Our target is the bacterial small ribosomal subunit protein bS20: MANIKSAKKRAKQSEKNRIQNLSRKTAIKTAVKKVLVAIDKKTSIEETQALLSDVAAKLARAKGKNLIHRNTASRKLSRLAKRVNKFVTEQSAQA

We start from this antibody Fv: VH: EVQLQQSGAELVRPGASVKLSCTTSGFTIKVLWVHWVKQRPEQGLEWIGRLDYKDGSTKYDPKFQGKATITVDTSSNTAYLHLSSLTSEDTAVYYCDGNLGLWLPNYWGPGTSVTVSS VL: DIVMTQSPSSLTVTTGEKVTMTCKSSQSIINGDYDGSHLTWYQQKPGQSPKLLIYWEFFQASGVPDRFTGSGSGTDFTLSISGVQAEDLAVYYCQNGSWDSRTFGAGTKLELK

Predicted complex (target, then binder):
Amino acid sequence: MANIKSAKKRAKQSEKNRIQNLSRKTAIKTAVKKVLVAIDKKTSIEETQALLSDVAAKLARAKGKNLIHRNTASRKLSRLAKRVNKFVTEQSAQA
Amino acid sequence: EVQLQQSGAELVRPGASVKLSCTTSGFTIKVLWVHWVKQRPEQGLEWIGRLDYKDGSTKYDPKFQGKATITVDTSSNTAYLHLSSLTSEDTAVYYCDGNLGLWLPNYWGPGTSVTVSS
Amino acid sequence: DIVMTQSPSSLTVTTGEKVTMTCKSSQSIINGDYDGSHLTWYQQKPGQSPKLLIYWEFFQASGVPDRFTGSGSGTDFTLSISGVQAEDLAVYYCQNGSWDSRTFGAGTKLELK
């Protein structure tokens, strides 16, 4: 039946889109984890800031593709930046 | 978080020079891009320049070339703005501003008032 | 050089109104690597230093009330205040750039009746 074949094609496309969106969300989670690991291992301030920039870029792209709302992107970045700021401050407070 | 302290008000004569300071409190200046911003009375914000902590390099708005010089003394956690050949147009509040990185918030000092009068 | 043009220069409104102000850049300021613009909004209350409100077009700084929102499209950027409060009396500045160099708009003065 033509309707059955069309429904199968749409289901396959819907599943492909779901997998792609999960991949984008997973990339954000992975990038966030890299920042947190860098903080835990007391990696250089410069490397930690570069990893934070990668998270920010991924959040901006996800917002641009309507995967996440602007306020969600802002909260995630602000929360992570606050953690990085604490790390930089602690590493810099010994003077 | 990052707290900046600025030197006190200055009253100076035309033709003189002045040196303004911006000090981090309990925090090393060695990780901070330091910017200086001018605000004349009842007017907007004008970017003067910045010092890059990584290599000590400076960059200035062309309007301030030859007027302003930015230096740092890392042992005292203090950045300086030197203003030369003062005129009445230099009467303003001068802010320092610290930036930790591309995606991180910046922090403003309280400002230093400079009054140039004859 | 990039020029940042803010409008209007001033607004007089009553508490509870929605306020919208604009900032226009003379050229697109989209960073292609990040698909976004390094466009910042500051609030400066009388006698105070500027306070960070919004960075990267729409990210709210810590402690900024939800009534402040930013938006933009590469050259045209907007700061909106939904339900203006008495403490919002200030001049609002937009800025292009952050760590390397900065270009400020001339500001929009918000006054309350």
């Amino acid at each position: 039946m033509a309707n059955i074949k069309s429904a199968k094609k749409r289901a396959k496309q819907s599943e492909k889109n779901r997998i792609q969106n999960l991949s984008r969300k997973t990339a954000i989670k992975t990038a966030v984890k890299k920042v947190l690991v860098a903080i835990d291992k007391k990696t250089s301030i410069e490397e930690t800031q570069a990893l934070l920039s990668d998270v920010a870029a991924k959040l901006a792209r996800a917002k641009g593709k309507n995967l996440i709302h602007r306020n969600t992107a802002s909260r995630k970045l602000s929360r992570l930046a606050k953690r990085v700021n604490k790390f930089v401050t602690e590493q810099s407070a010994q003077a | 978080e990052v707290q900046l302290q600025q030197s006190g008000a200055e009253l100076v004569r035309p033709g003189a020079s002045v040196k303004l300071s911006c000090t981090t409190s309990g925090f090393t200046i060695k990780v901070l891009w330091v910017h200086w911003v001018k605000q004349r009375p009842e007017q907007g914000l004008e970017w003067i320049g910045r010092l890059d902590y990584k290599d000590g390099s400076t960059k200035y708005d062309p309007k301030f070339q030859g007027k302003a010089t930015i230096t740092v003394d890392t042992s005292s956690n203090t950045a300086y703005l030197h203003l030369s050949s003062l005129t009445s147009e230099d009467t303003a509040v001068y802010y320092c501003d610290g930036n930790l990185g591309l995606w991180l918030p910046n922090y403003w000092g309280p400002g230093t008032s400079v009054t140039v009068s004859s | 050089d990039i020029v940042m043009t803010q409008s209007p220069s001033s607004l007089t409104v009553t508490t509870g109104e929605k306020v919208t102000m604009t900032c226009k850049s003379s050229q697109s300021i989209i960073n292609g690597d990040y698909d976004g613009s390094h466009l910042t909004w500051y609030q400066q209350k009388p006698g105070q230093s500027p306070k960070l409100l919004i960075y990267w077009e729409f990210f709210q700084a810590s402690g900024v009330p939800d009534r402040f929102t930013g938006s933009g499209s590469g050259t045209d950027f907007t700061l909106s205040i939904s339900g203006v409060q008495a403490e919002d009396l200030a001049v609002y500045y937009c800025q292009n750039g952050s760590w390397d160099s900065r270009t400020f708009g001339a500001g929009t003065k918000l006054e309350l009746k």

The site is a helical surface running from Gln49 to Ala93, where alanines, leucines and valines lie among polar and basic side chains. Antibody residues carry H: for the heavy chain or L: for the light chain, and target residues have no prefix. Numbering is sequential along each chain. All the structures and binding outcomes we discuss are computed, and none has been measured.

## Design 1: L:Phe58

We begin in CDR-L2 with L:Phe58 to Tyr, which ranks lower than the starting design. The phenylalanine lies against Lys63. Tyrosine adds only a hydroxyl, but the new complex cannot be modelled reliably, so the cause stays open.

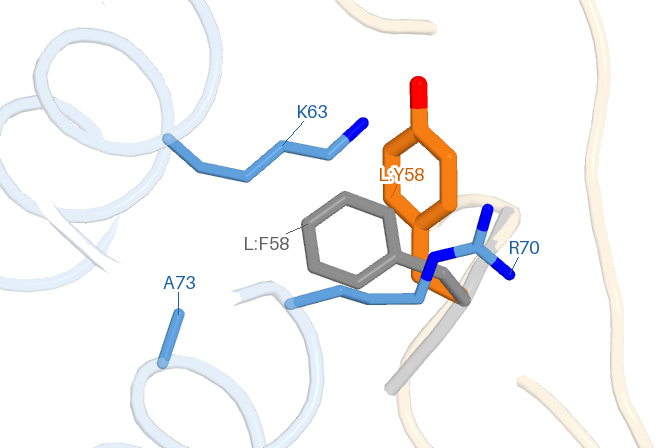
L:Phe58 to Tyr, with the old side chain gray, the new one orange, and target residues Lys63, Arg70 and Ala73 blue. These views use one predicted model apiece and draw its polar contacts as dashes; some don't hold up in repeat predictions, and the text doesn't count them.

## Design 2: H:Pro105

In CDR-H3, H:Pro105 to Met is predicted to strengthen binding, and this becomes the working design. Proline has no lasting contact with the target, whereas methionine reaches Asn85. Nearby, H:Leu104 gains Leu77, while H:Trp103 stops packing against Ser53. A longer side chain and a freer backbone may both help the loop settle.

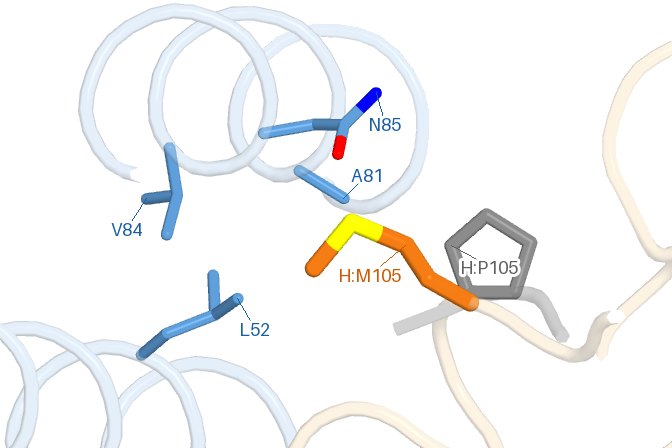
H:Pro105 to Met near Leu52, Ala81, Val84 and Asn85.

## Design 3: H:Gly101 and L:Phe59

Pair H:Gly101 to Leu with L:Phe59 to Asn, and predicted binding is much weaker. The CDR-H3 glycine only grazes Gln49, but the CDR-L2 phenylalanine nestles among Leu59, Ala60, Ala73, Ser74 and Leu77. A small polar amide probably suits that largely nonpolar patch poorly. With no dependable structure, though, we cannot divide the blame.

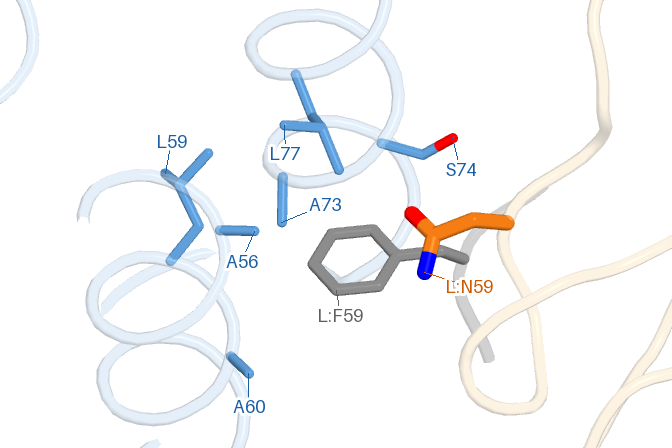
L:Phe59 to Asn amid Leu59, Ala60, Ala73, Ser74 and Leu77.

## Design 4: CDR-H1, CDR-H3 and CDR-L2

Now we combine H:Val31 to Leu, H:Leu104 to Arg, L:Trp56 to Phe and L:Phe59 to Trp. The design underperforms badly in silico. The original residues touch Ile45, Leu77, Ala56 and the patch around Leu59, respectively. A charge beside Leu77 or an oversized ring in the patch could be costly, but the new arrangement is uncertain and neither effect is isolated.

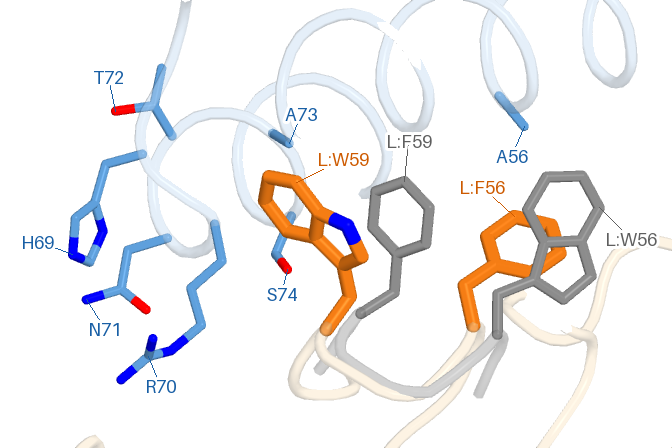
L:Phe59 to Trp and L:Trp56 to Phe, laid onto the earlier pose near Ala56, Arg70, Ala73 and Ser74.

## Design 5: H:Val31 and L:Gln60

With H:Val31 to Ile and L:Gln60 to Arg, the design ranks higher, so we keep both. In CDR-H1, isoleucine preserves the contact with Ile45. In CDR-L2, arginine retains the backbone hydrogen bond to Ser74 and adds a hydrogen bond to Asn71. Elsewhere, L:Asp35 loses its salt bridge with Arg61. Arginine's reach is a plausible benefit, although the result belongs to the pair.

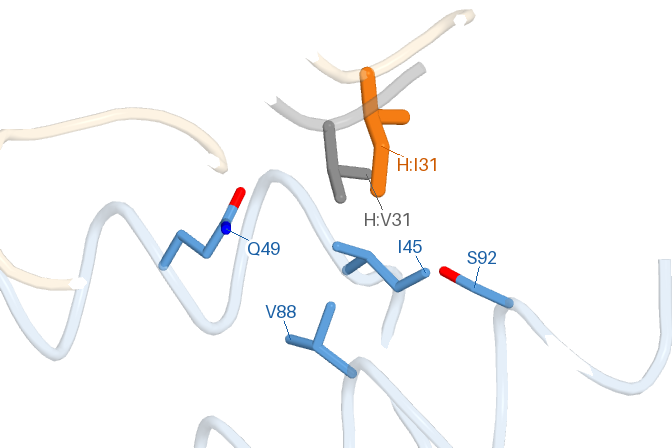
H:Val31 to Ile with Ile45, Gln49, Val88 and Ser92.

## Design 6: The heavy-chain loops

Next come H:Ile31 to Leu, H:Lys54 to His, H:Leu104 to Val and H:Met105 to Thr, which together rank far below the working design. Beforehand, H:Ile31 meets Ile45, H:Lys54 brushes Glu46, H:Leu104 meets Leu52, and H:Met105 spans Asn85 and Val88. The shorter, branched CDR-H3 side chains may fall short of their partners, but we have no trustworthy model to check.

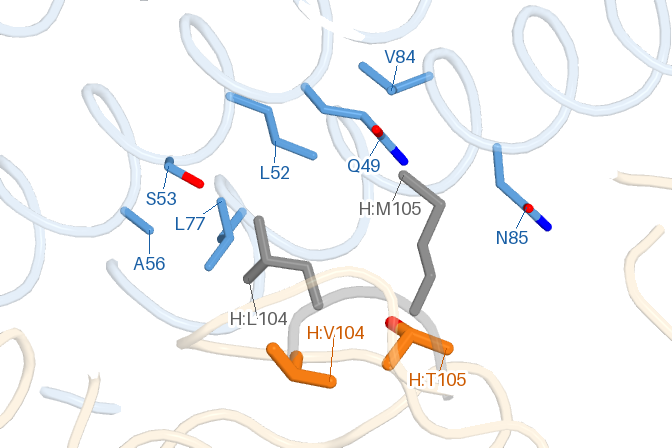
H:Leu104 to Val and H:Met105 to Thr, placed on the earlier pose beside Leu52, Leu77, Val84 and Asn85.

## Design 7: L:Phe59

On its own, L:Phe59 to Val is predicted to weaken binding greatly. The ring touches Ala56, Leu59, Ala60, Ala73, Ser74 and Leu77, while valine reaches only Leu77 and Ser78. Its neighbours shift too: L:Tyr55 loses Leu77 and L:Trp56 loses Ala57. New contacts, including L:Phe58 with Ser74, apparently cannot make up for an underfilled patch.

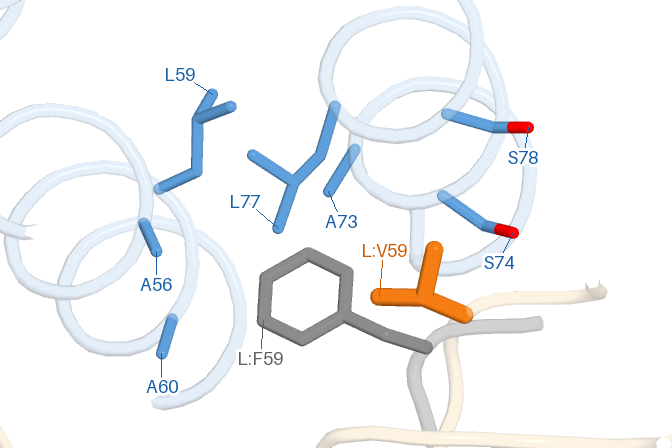
L:Phe59 to Val among Ala56, Leu59, Ala73, Leu77 and Ser78.

## Design 8: H:Leu102 and L:Phe59

Here H:Leu102 to Tyr accompanies L:Phe59 to Val, and the pair ranks far worse than the working design. Valine again reaches just Leu77 and Ser78, and the CDR-H3 tyrosine gives up leucine's contact with Ser53. L:Trp56 moves onto Leu52 and Leu77, yet the missing phenylalanine probably still dominates.

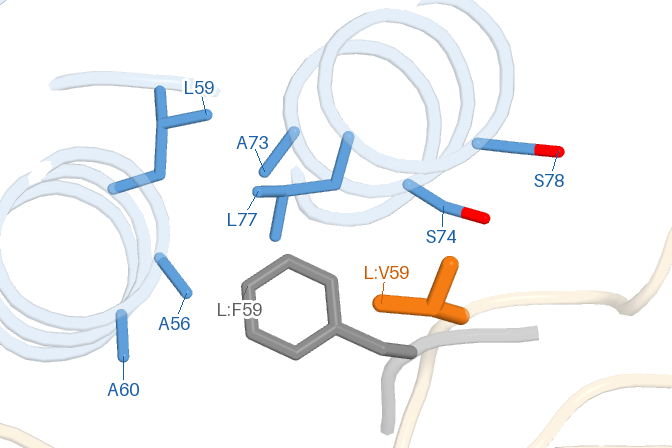
L:Phe59 to Val with Leu59, Ala60, Ser74, Leu77 and Ser78.

## Design 9: H:Leu100

Predicted binding falls sharply with H:Leu100 to Gly. This CDR-H3 leucine rests against Val88 while its backbone hydrogen-bonds to Gln49. Glycine merely skims Gln49. Notice that even the backbone bond goes, which suggests that the side chain helps hold the loop in position.

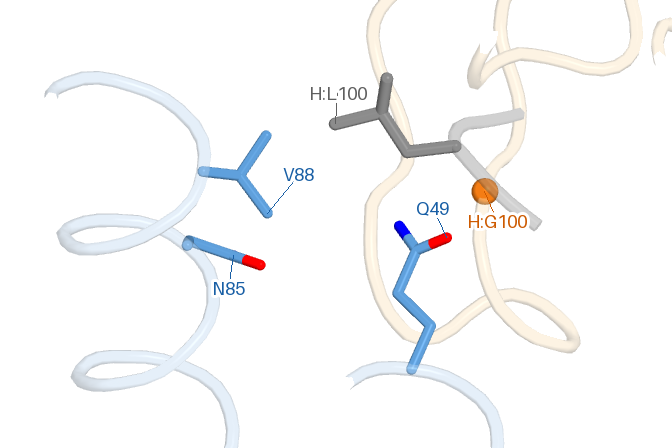
H:Leu100 to Gly beside Gln49, Asn85 and Val88.

## Design 10: L:Ile30

Over in CDR-L1, L:Ile30 to Tyr underperforms the working design in silico. Neither residue makes consistent contact with the target, so the contacts do not explain this result.

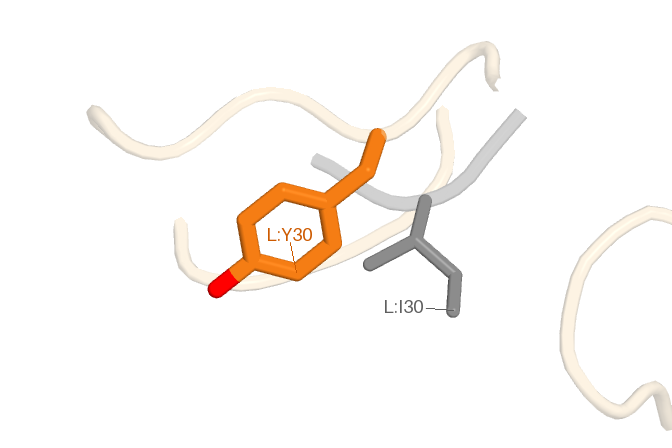
L:Ile30 to Tyr, with no target residue close enough to draw.

## Design 11: L:Gly36

In the same loop, L:Gly36 to Leu ranks lower. Glycine has no regular partner, and leucine reaches Ala60. However, L:Tyr34 loses that same alanine and L:Trp56 loses Ala57. In this setting, the new contact may cost more than it brings.

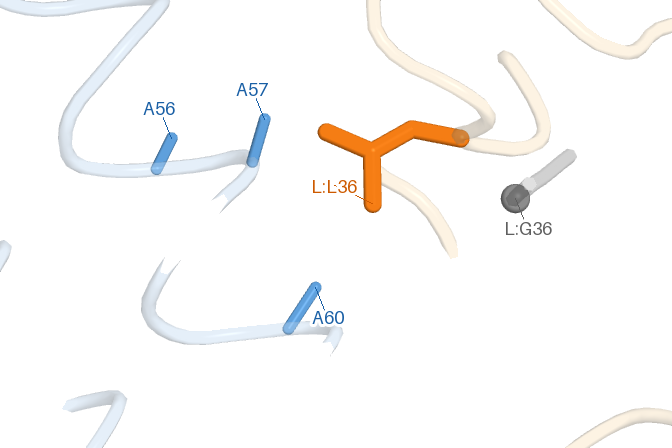
L:Gly36 to Leu near Ala56, Ala57 and Ala60, with the old binder laid onto the new pose.

## Design 12: CDR-H3 and CDR-L1

Take H:Leu102 to Tyr, L:Ile29 to Leu, L:Asp35 to Lys and L:Gly36 to Leu together. This combination outperforms the working design in silico and takes its place.

L:Leu36 now lies against Ala56 and Ala57. The other new side chains have no persistent target contact, so H:Leu102's packing with Ser53 and L:Asp35's faint touch on Lys65 are gone. L:Tyr34 leaves Ala60 for Ser53 and a hydrogen bond to the Ala50 backbone, and H:Trp103 gains Leu52. Since L:Leu36 ranks lower alone, its value seems to depend on its surroundings, and no single replacement earns the credit.

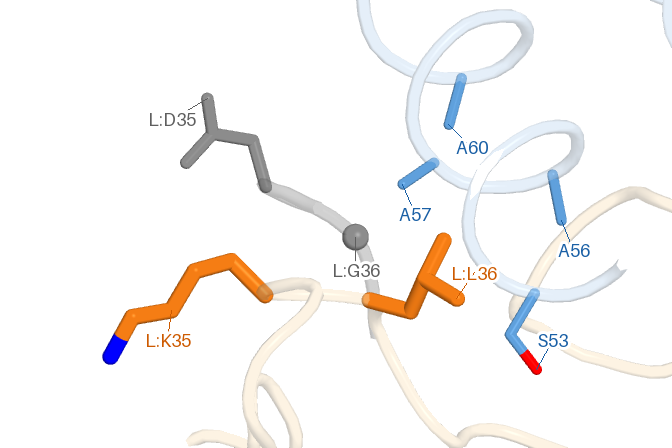
L:Gly36 to Leu and L:Asp35 to Lys by Ser53, Ala56, Ala57 and Ala60, with the old binder superposed on the new pose.

## Design 13: L:Leu36

Going from L:Leu36 to Phe makes predicted binding much weaker. Packing slides from Ala56 and Ala57 to Ala57 and Ala60. L:Tyr34 loses its bond to Ala50 and, farther away, H:Leu104 loses Val84. The rigid ring may be too bulky here, nudging the whole interface.

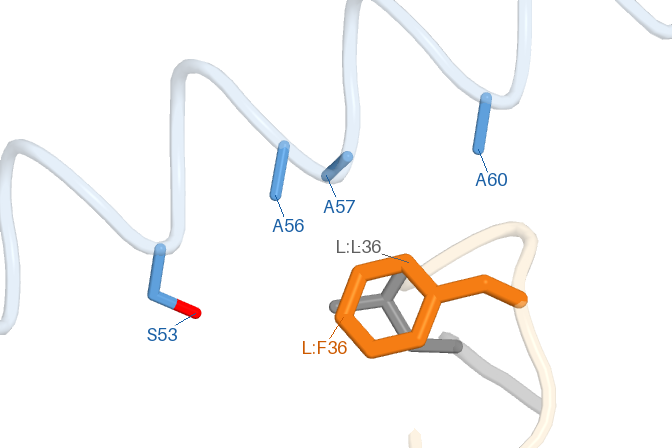
L:Leu36 to Phe alongside Ser53, Ala56, Ala57 and Ala60.

## Design 14: H:Lys54

The CDR-H2 replacement H:Lys54 to Asp ranks far worse. Lysine hardly touches Glu46, but charges act at a distance, so aspartate could turn attraction into repulsion. That would also fit design 6, where histidine largely removes the charge. The new complex is too uncertain to confirm this.

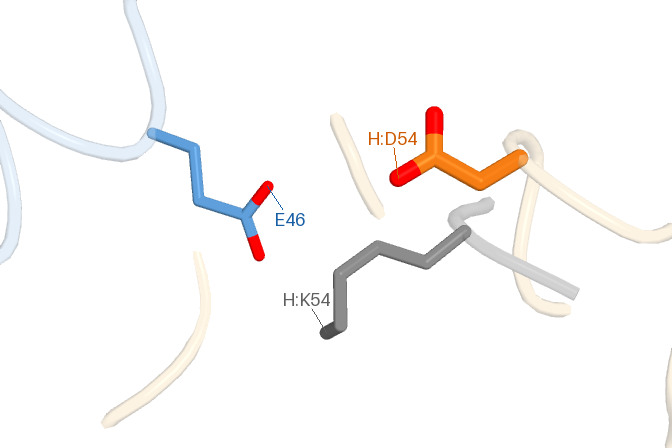
H:Lys54 to Asp, overlaid on the earlier pose near Glu46.

## Design 15: L:Tyr55

In the light-chain framework, L:Tyr55 to Glu is predicted to strengthen binding, and we keep it. Tyrosine leans on Leu77, while glutamate finds no stable partner. Elsewhere, H:Leu100 regains its backbone bond to Gln49, and H:Trp103 hydrogen-bonds to Ser53 and meets Ala56. Meanwhile H:Phe27 loses its packing with Ser92, and H:Thr28 its backbone bond there. The benefit may be indirect, through a reseated CDR-H3.

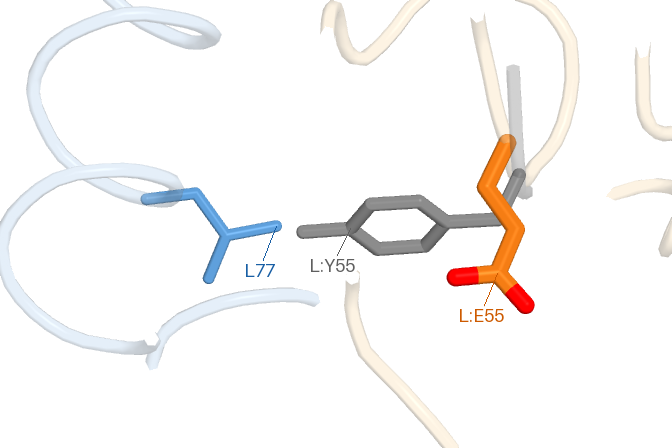
L:Tyr55 to Glu next to Leu77.

## What the predictions favor

Design 15 is the best overall, ranking far above the start with a confidently predicted interface: VH: EVQLQQSGAELVRPGASVKLSCTTSGFTIKILWVHWVKQRPEQGLEWIGRLDYKDGSTKYDPKFQGKATITVDTSSNTAYLHLSSLTSEDTAVYYCDGNLGYWLMNYWGPGTSVTVSS VL: DIVMTQSPSSLTVTTGEKVTMTCKSSQSLINGDYKLSHLTWYQQKPGQSPKLLIEWEFFRASGVPDRFTGSGSGTDFTLSISGVQAEDLAVYYCQNGSWDSRTFGAGTKLELK

It carries H:Ile31, H:Tyr102, H:Met105, L:Leu29, L:Lys35, L:Leu36, L:Glu55 and L:Arg60.

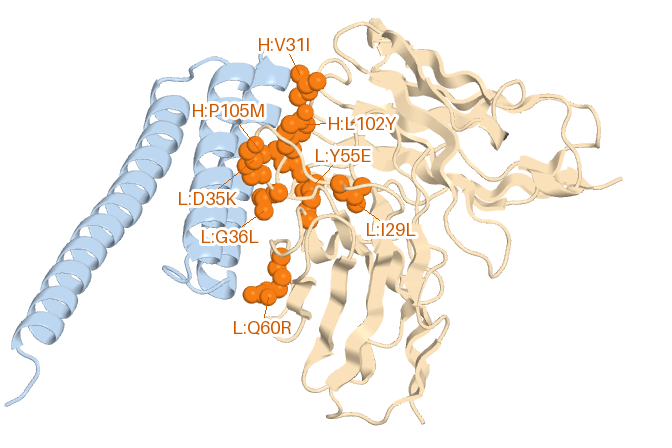
The final complex, with the target pale blue, the binder pale orange and side chains that differ from the start as orange spheres.

So what does bS20 want? The predictions favor well-fitted hydrophobic side chains at the centre: L:Phe59 against Leu59, Ala73 and Leu77, with H:Trp103 and H:Leu104 also gathering around Leu77. They favor long, flexible H:Met105, now against Gln49, Ala81 and Val84, and H:Leu100 with its backbone bond to Gln49. Polar contacts surround this core, with L:Arg60 bonding to Asn71 and Ser74, H:Tyr107 to Asn85, and L:Asp66 pairing with Arg75.

The same predictions argue against shrinking L:Phe59 or H:Leu100, putting phenylalanine in place of L:Leu36, introducing tyrosine at L:Phe58 or L:Ile30, or reversing the charge of H:Lys54 near Glu46. They favor judging each side chain together with its neighbours, because an added contact can displace others that may matter more.